How does a small protein hold on to a surface where acidic side chains lie among aromatic and greasy ones? Carboxylates are costly to strip of water unless they find polar partners, while their nonpolar neighbours gain from being covered. That is the problem posed by this site of strands and loops on argininosuccinate lyase from Alphaproteobacteria.

The target sequence, possibly one domain of the protein: MAALVGLLFLATAAPSQAENRNVRIINETNSTMVEFYASNIGADIWEEDILGYDVMPAGDSLMIDIDDGTGYCLYDFKAVFSNGKVLIKERVDVCTISSYRYHE

Our starting design, a minibinder of 91 residues: NLFELYRELNEKDKLFNRRGRRMEDRMQRKFSRLGPPFNERLERKLERLLKQGDAETYKDVKKEVKRIFFEFDRDRDDDDDDDDDEDDDDQ

Every structure and outcome here is a computed prediction, and none has been tested at the bench. The starting design, which cannot be placed reliably on the target, is our first running best. All edits are to the binder.

## Mutant 1: D88N

Is D88N predicted to harm or help the complex?

Result: Neither; it is roughly neutral. The edit removes a negative charge from the binder's acidic tail, and N88 makes no lasting contact with the target. We keep the starting design.

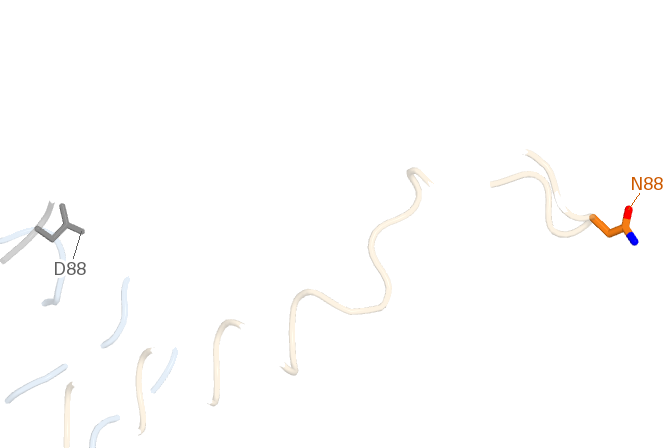
D88N, with no target residue near enough to draw; close-ups show the old side chain in gray, the new in orange and target residues in blue. Here and below, any dashes link polar atoms that lie close in one sampled model; the description keeps to bonds found in a majority of the models.

## Mutant 2: K66F

True or false: K66F weakens predicted binding.

Result: True, it becomes weaker. A flexible cation in helix 4 gives way to an aromatic ring. Losing positive charge may hurt against an acidic site, though neither version docks clearly enough to show it.

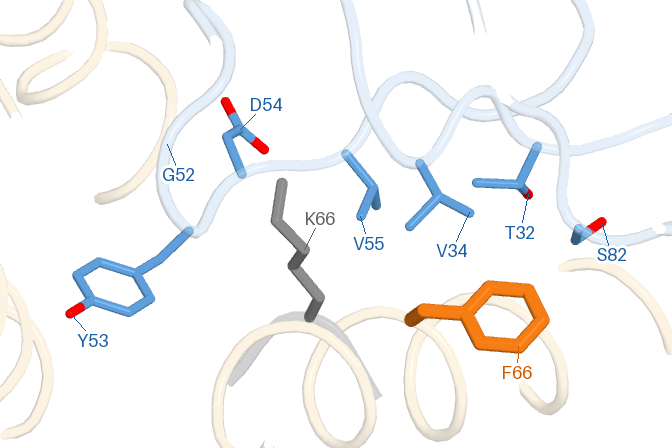
K66F, with target residues including V34, Y53, D54 and V55.

## Mutant 3: L15K+R18H

What is the expected affinity change for L15K+R18H?

Result: None to speak of. Helix 1 gains a positive charge while the following loop largely loses one. The effects could cancel or both be small, and the binder's placement stays uncertain.

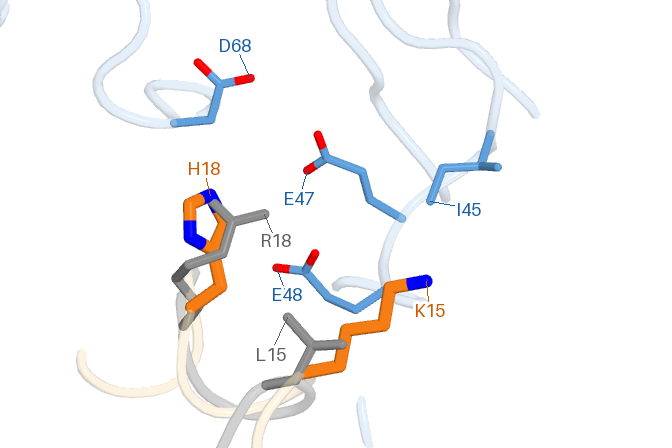
L15K+R18H, with target I45, E47, E48 and D68.

## Mutant 4: M27K

How would M27K change the binder's engagement with the target?

Result: It weakens modelled engagement. Lysine replaces a nonpolar side chain in helix 2. There are no dependable contacts to explain this, but extra positive charge is evidently no automatic gain.

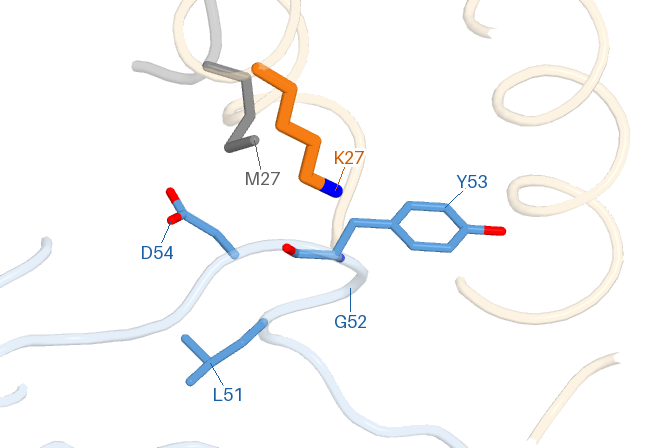
M27K, with target L51, G52, Y53 and D54.

## Mutant 5: G20I

Is G20I harmful or helpful to the complex?

Result: Harmful, by prediction. Glycine lets a loop adopt backbone angles that branched isoleucine resists. The binder's loop may need that freedom, although the docking is too uncertain to confirm it.

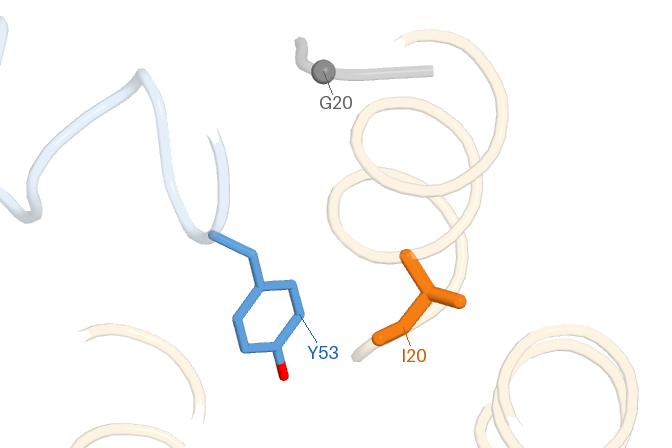
G20I, with target Y53.

## Mutant 6: K62R

True or false: K62R makes this a weaker binder.

Result: False; predicted binding barely shifts. Arginine preserves the charge in helix 4 and rests against target Y53. That contact brings no clear advantage, so the starting design remains the running best.

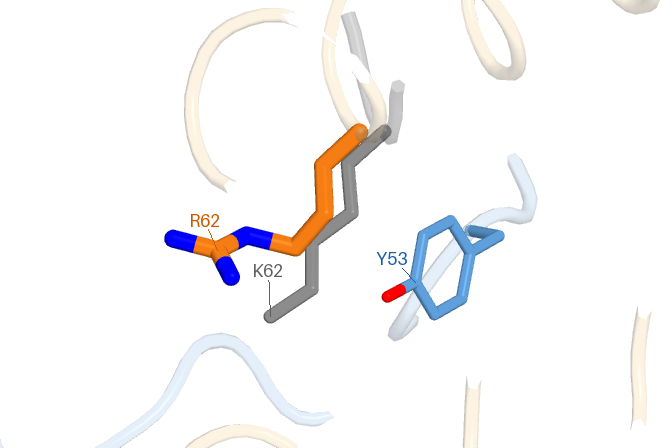
K62R, with target Y53.

## Mutant 7: Y6W+K66F

What affinity change should we expect from Y6W+K66F?

Result: A predicted decrease. Helix 1 gets a larger ring, helix 4 loses a lysine, and no definite binding mode emerges. K66F is unfavorable alone, and tryptophan fails to rescue it.

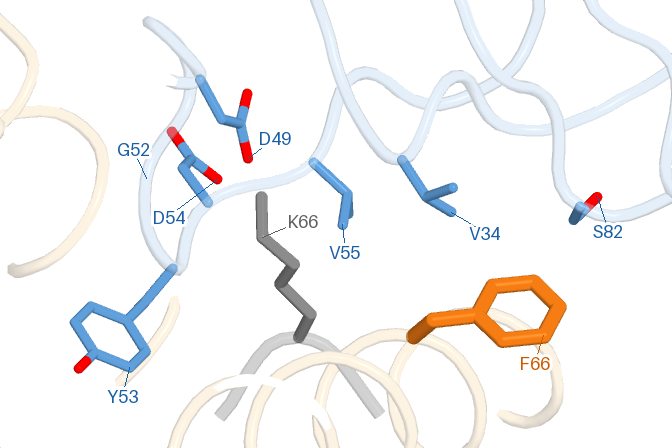
K66F, with target residues including V34, D49, Y53 and D54.

## Mutant 8: R26E+K62Y

How would R26E+K62Y alter engagement?

Result: It weakens predicted engagement. The pair reverses a positive charge in helix 2 and removes another in helix 4. Repulsion from the acidic site is plausible, but we have no trustworthy geometry and cannot separate the edits.

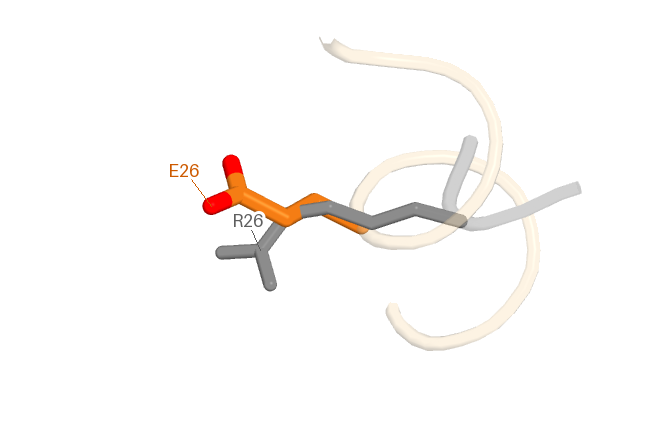
R26E, with no target residue near enough to draw.

## Mutant 9: Y6F+V65K

Does Y6F+V65K help or harm the modelled complex?

Result: It harms it. Helix 1 loses a hydroxyl, and a small hydrophobic residue in helix 4 becomes long and charged. Either might disturb packing; with the binder still unplaced, contacts cannot say.

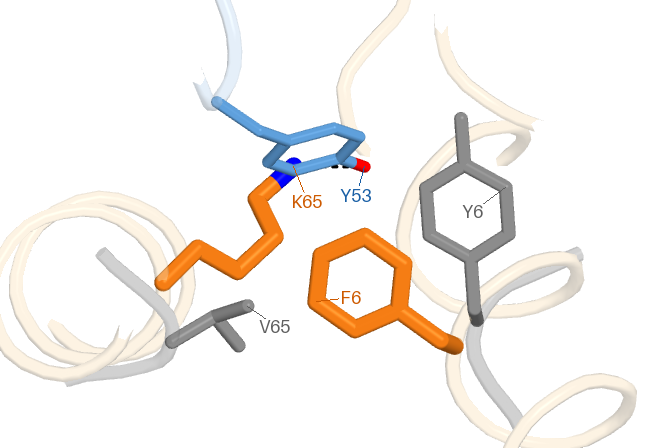
Y6F+V65K, with target Y53.

## Mutant 10: R18A+K66Q

True or false: R18A+K66Q lowers computed affinity.

Result: True. Both the loop after helix 1 and helix 4 lose a cation, and docking remains unresolved. Each mutant so far that replaces K66 fares worse, which suggests that this lysine is useful.

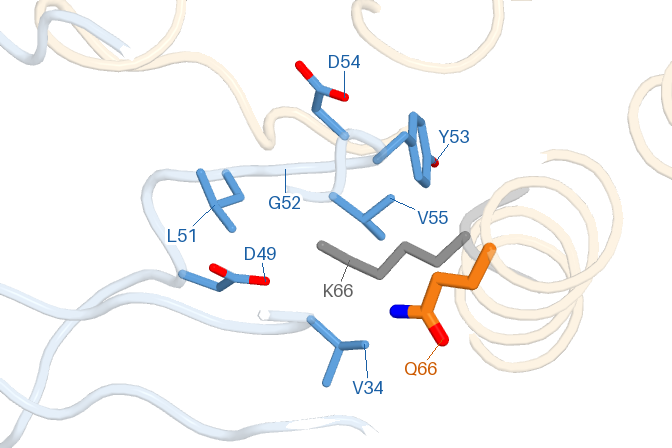
K66Q, with target residues including V34, D49, G52 and D54.

## Mutant 11: F16K+K30W

What is the expected affinity change for F16K+K30W?

Result: Essentially none. Helix 1 trades an aromatic residue for lysine and helix 2 does the reverse, preserving net charge. No reliable contacts appear, and we still carry the starting design forward.

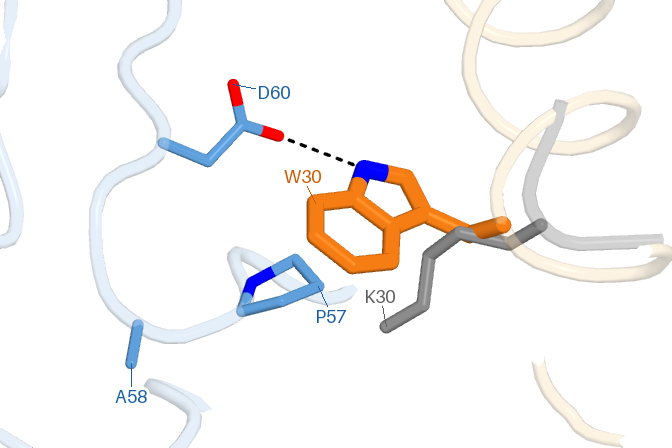
K30W, with target P57, A58 and D60.

## Mutant 12: K12L+P37K

How would K12L+P37K change engagement with the target?

Result: It greatly strengthens predicted engagement, and this mutant becomes the running best. The binder now adopts a well-defined position. Yet L12 in helix 1 only grazes target Y53, and K37 in helix 3 has no persistent partner on the target, so their own contacts do not explain the gain.

The effect may be indirect. Leucine favors helices, and replacing proline restores a backbone NH, so either edit could help arrange the binding face. We cannot credit one alone.

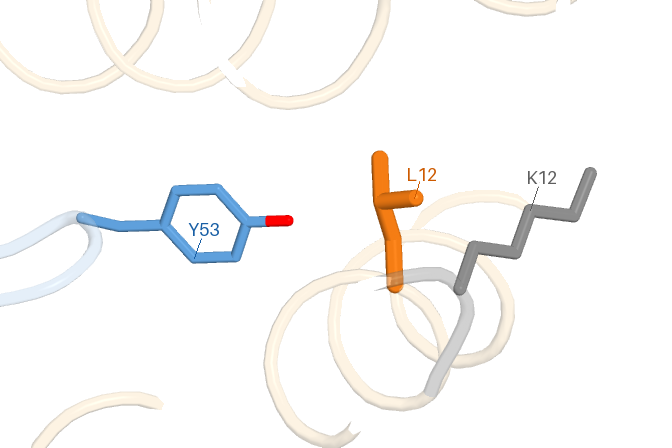
K12L, with target Y53.

## Mutant 13: D13I+M23P

Is D13I+M23P harmful or helpful to the complex?

Result: Very harmful, in the prediction. In the running best, D13 in helix 1 lies against target Y53, while the binder's loop residue M23 covers target L51 and L62. With both replaced, the defined binding mode disappears. Proline lacks methionine's reach and constrains the loop, while isoleucine changes the shape and polarity beside the target's ring. Either could be responsible.

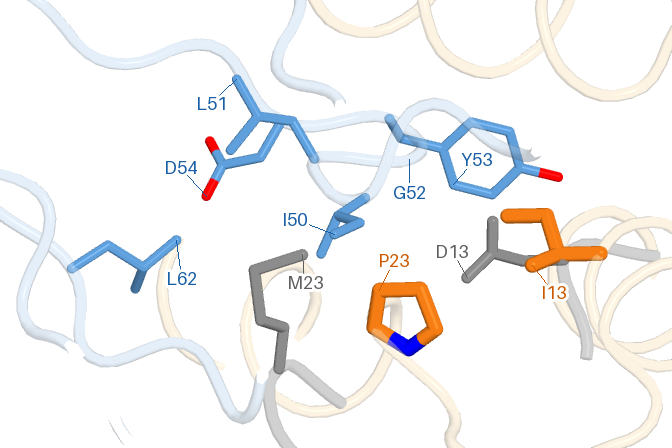
D13I+M23P, with target residues including L51, Y53 and L62.

## Mutant 14: L9I

True or false: L9I weakens predicted binding.

Result: True, and by a large margin. L9 in helix 1 presses against target Y53 and hydrogen-bonds to it through the binder's backbone. I9 still touches the tyrosine but loses that bond. Binder V61 also loses its packing against target Y53, as does binder K30 against target D54.

New hydrogen bonds, from binder N17 and R26 to the target backbone at D49 and V55 respectively, do not compensate. Moving the side chain's branch closer to the backbone probably shifts how the whole binder sits.

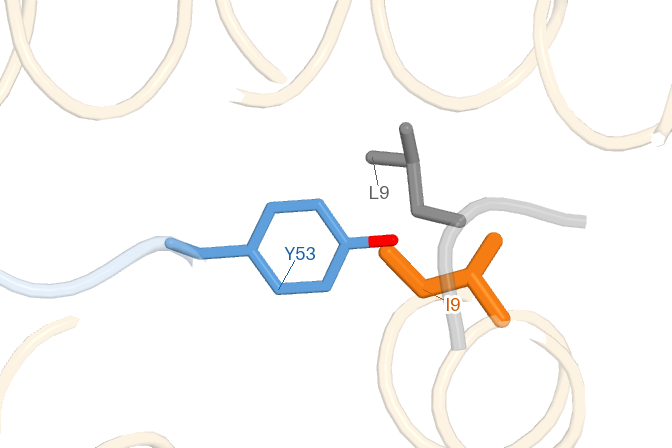
L9I, with target Y53.

## Mutant 15: F70I

What affinity change is expected for F70I?

Result: An increase, so F70I joins K12L+P37K in the running best. F70 in helix 4 leans on target T32 and S82, whereas I70 meets target V55. An aliphatic side chain against valine may be a better match than a large ring against polar residues. The gain comes even though binder K66 stops packing against target Y53.

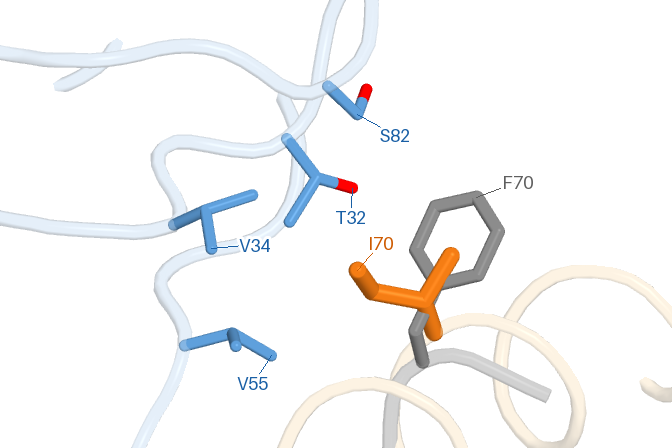
F70I, with target T32, V34, V55 and S82.

## Mutant 16: R18A

How would R18A affect engagement?

Result: It leaves modelled engagement about the same, and the edit is not kept. Arginine and alanine at this loop position both merely brush target E48. A cation near an acid seems to add little when it forms no salt bridge.

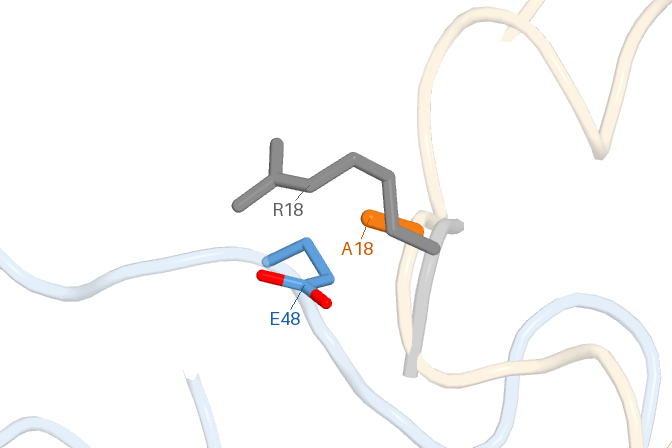
R18A, with target E48.

## Mutant 17: N17H

Is N17H predicted to help or harm the complex?

Result: It harms it. N17, in the same binder loop, fits against target E48 and I50 and hydrogen-bonds to the backbone of the latter. Histidine loses that bond and only skims target E48, D49 and G52. The compact amide apparently reaches a backbone partner that the bulkier ring cannot, so asparagine stays.

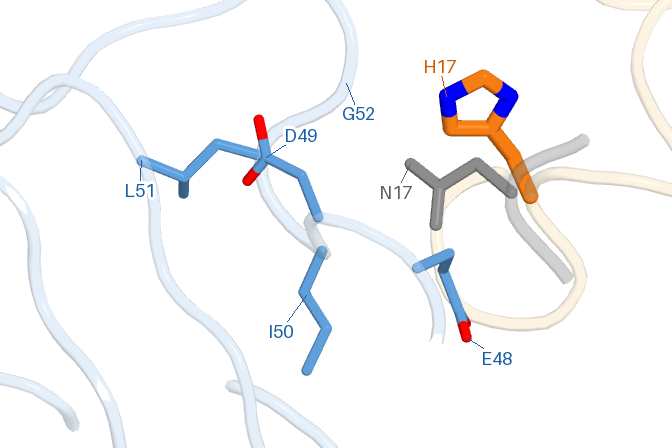
N17H, with target residues including E48, D49, I50 and G52.

## Mutant 18: K30Q+K62R

True or false: K30Q+K62R makes this a weaker binder.

Result: True; predicted binding is much weaker. In helix 2, Q30 keeps the hydrogen bond to the backbone of target V55, but the salt bridge to target D54 becomes a hydrogen bond. In helix 4, R62 still lies against target G52 and Y53 but loses the salt bridge to target D49. Added packing, of binder K66 on target Y53 and binder I70 on target V34, does not make up the difference.

The lost ion pairs are the likely cause. K62R alone is neutral in the starting design, but that design has no settled interface, so we cannot pin this loss on K30Q.

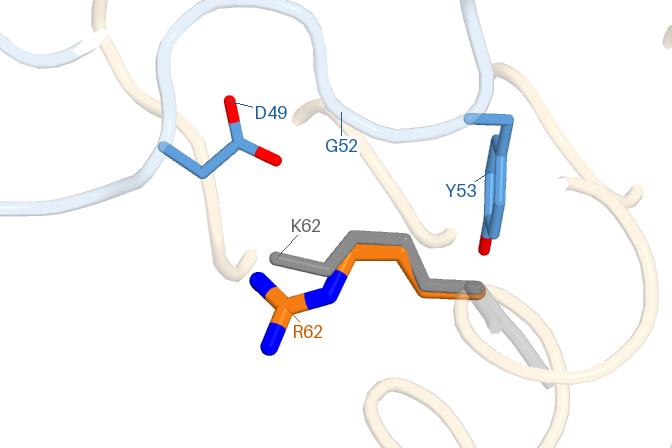
K62R, with target D49, G52 and Y53.

## What does this target want?

The overall best is mutant 15, carrying K12L+P37K+F70I. It has a confidently modelled interface and is predicted to bind far better than the start.

Its sequence: NLFELYRELNELDKLFNRRGRRMEDRMQRKFSRLGPKFNERLERKLERLLKQGDAETYKDVKKEVKRIFIEFDRDRDDDDDDDDDEDDDDQ

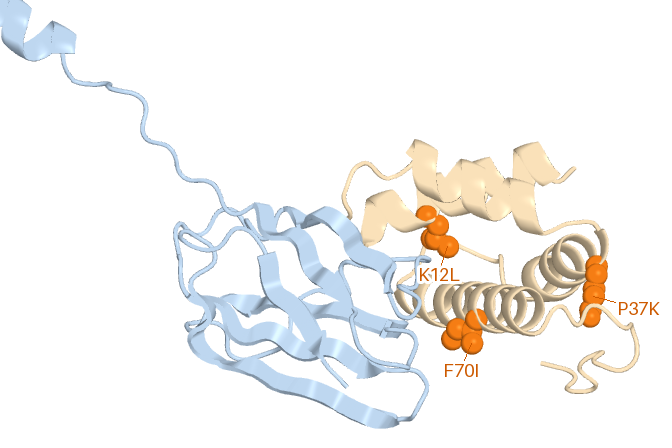
The whole final complex, with the target pale blue, the binder pale orange and the side chains changed by K12L+P37K+F70I as orange spheres.

The predictions favor a close-fitting, largely nonpolar cradle around target Y53, built from binder L9, D13, M27, Y58, V61, K62 and V65. Shape matters here: leucine at position 9 does far better than its isomer. Alongside, binder M23 covers target L62, and isoleucine at position 70, against target V55, is preferred to phenylalanine.

They also favor cations placed where they can pair with particular acids. Binder R19 pairs with target E47 and E48, binder R26 with target D54 and D60, binder K30 with target D54, and binder K62 and K66 with target D49. The target's backbone offers hydrogen bonds too, taken up by the binder's small N17 amide and by its R19, K30 and K66. Some of these roles, including those of R19 and Y58, rest on modelled contacts alone. Binder L12 and K37 are best kept together, although they scarcely meet the target.

What should we avoid? The predictions disfavor giving up those salt bridges, replacing binder K66 with a ring, putting lysine at position 27, or introducing bulkier residues at loop positions 17 and 20. Charge appears to pay where it has a partner, and nonpolar bulk where its shape fits.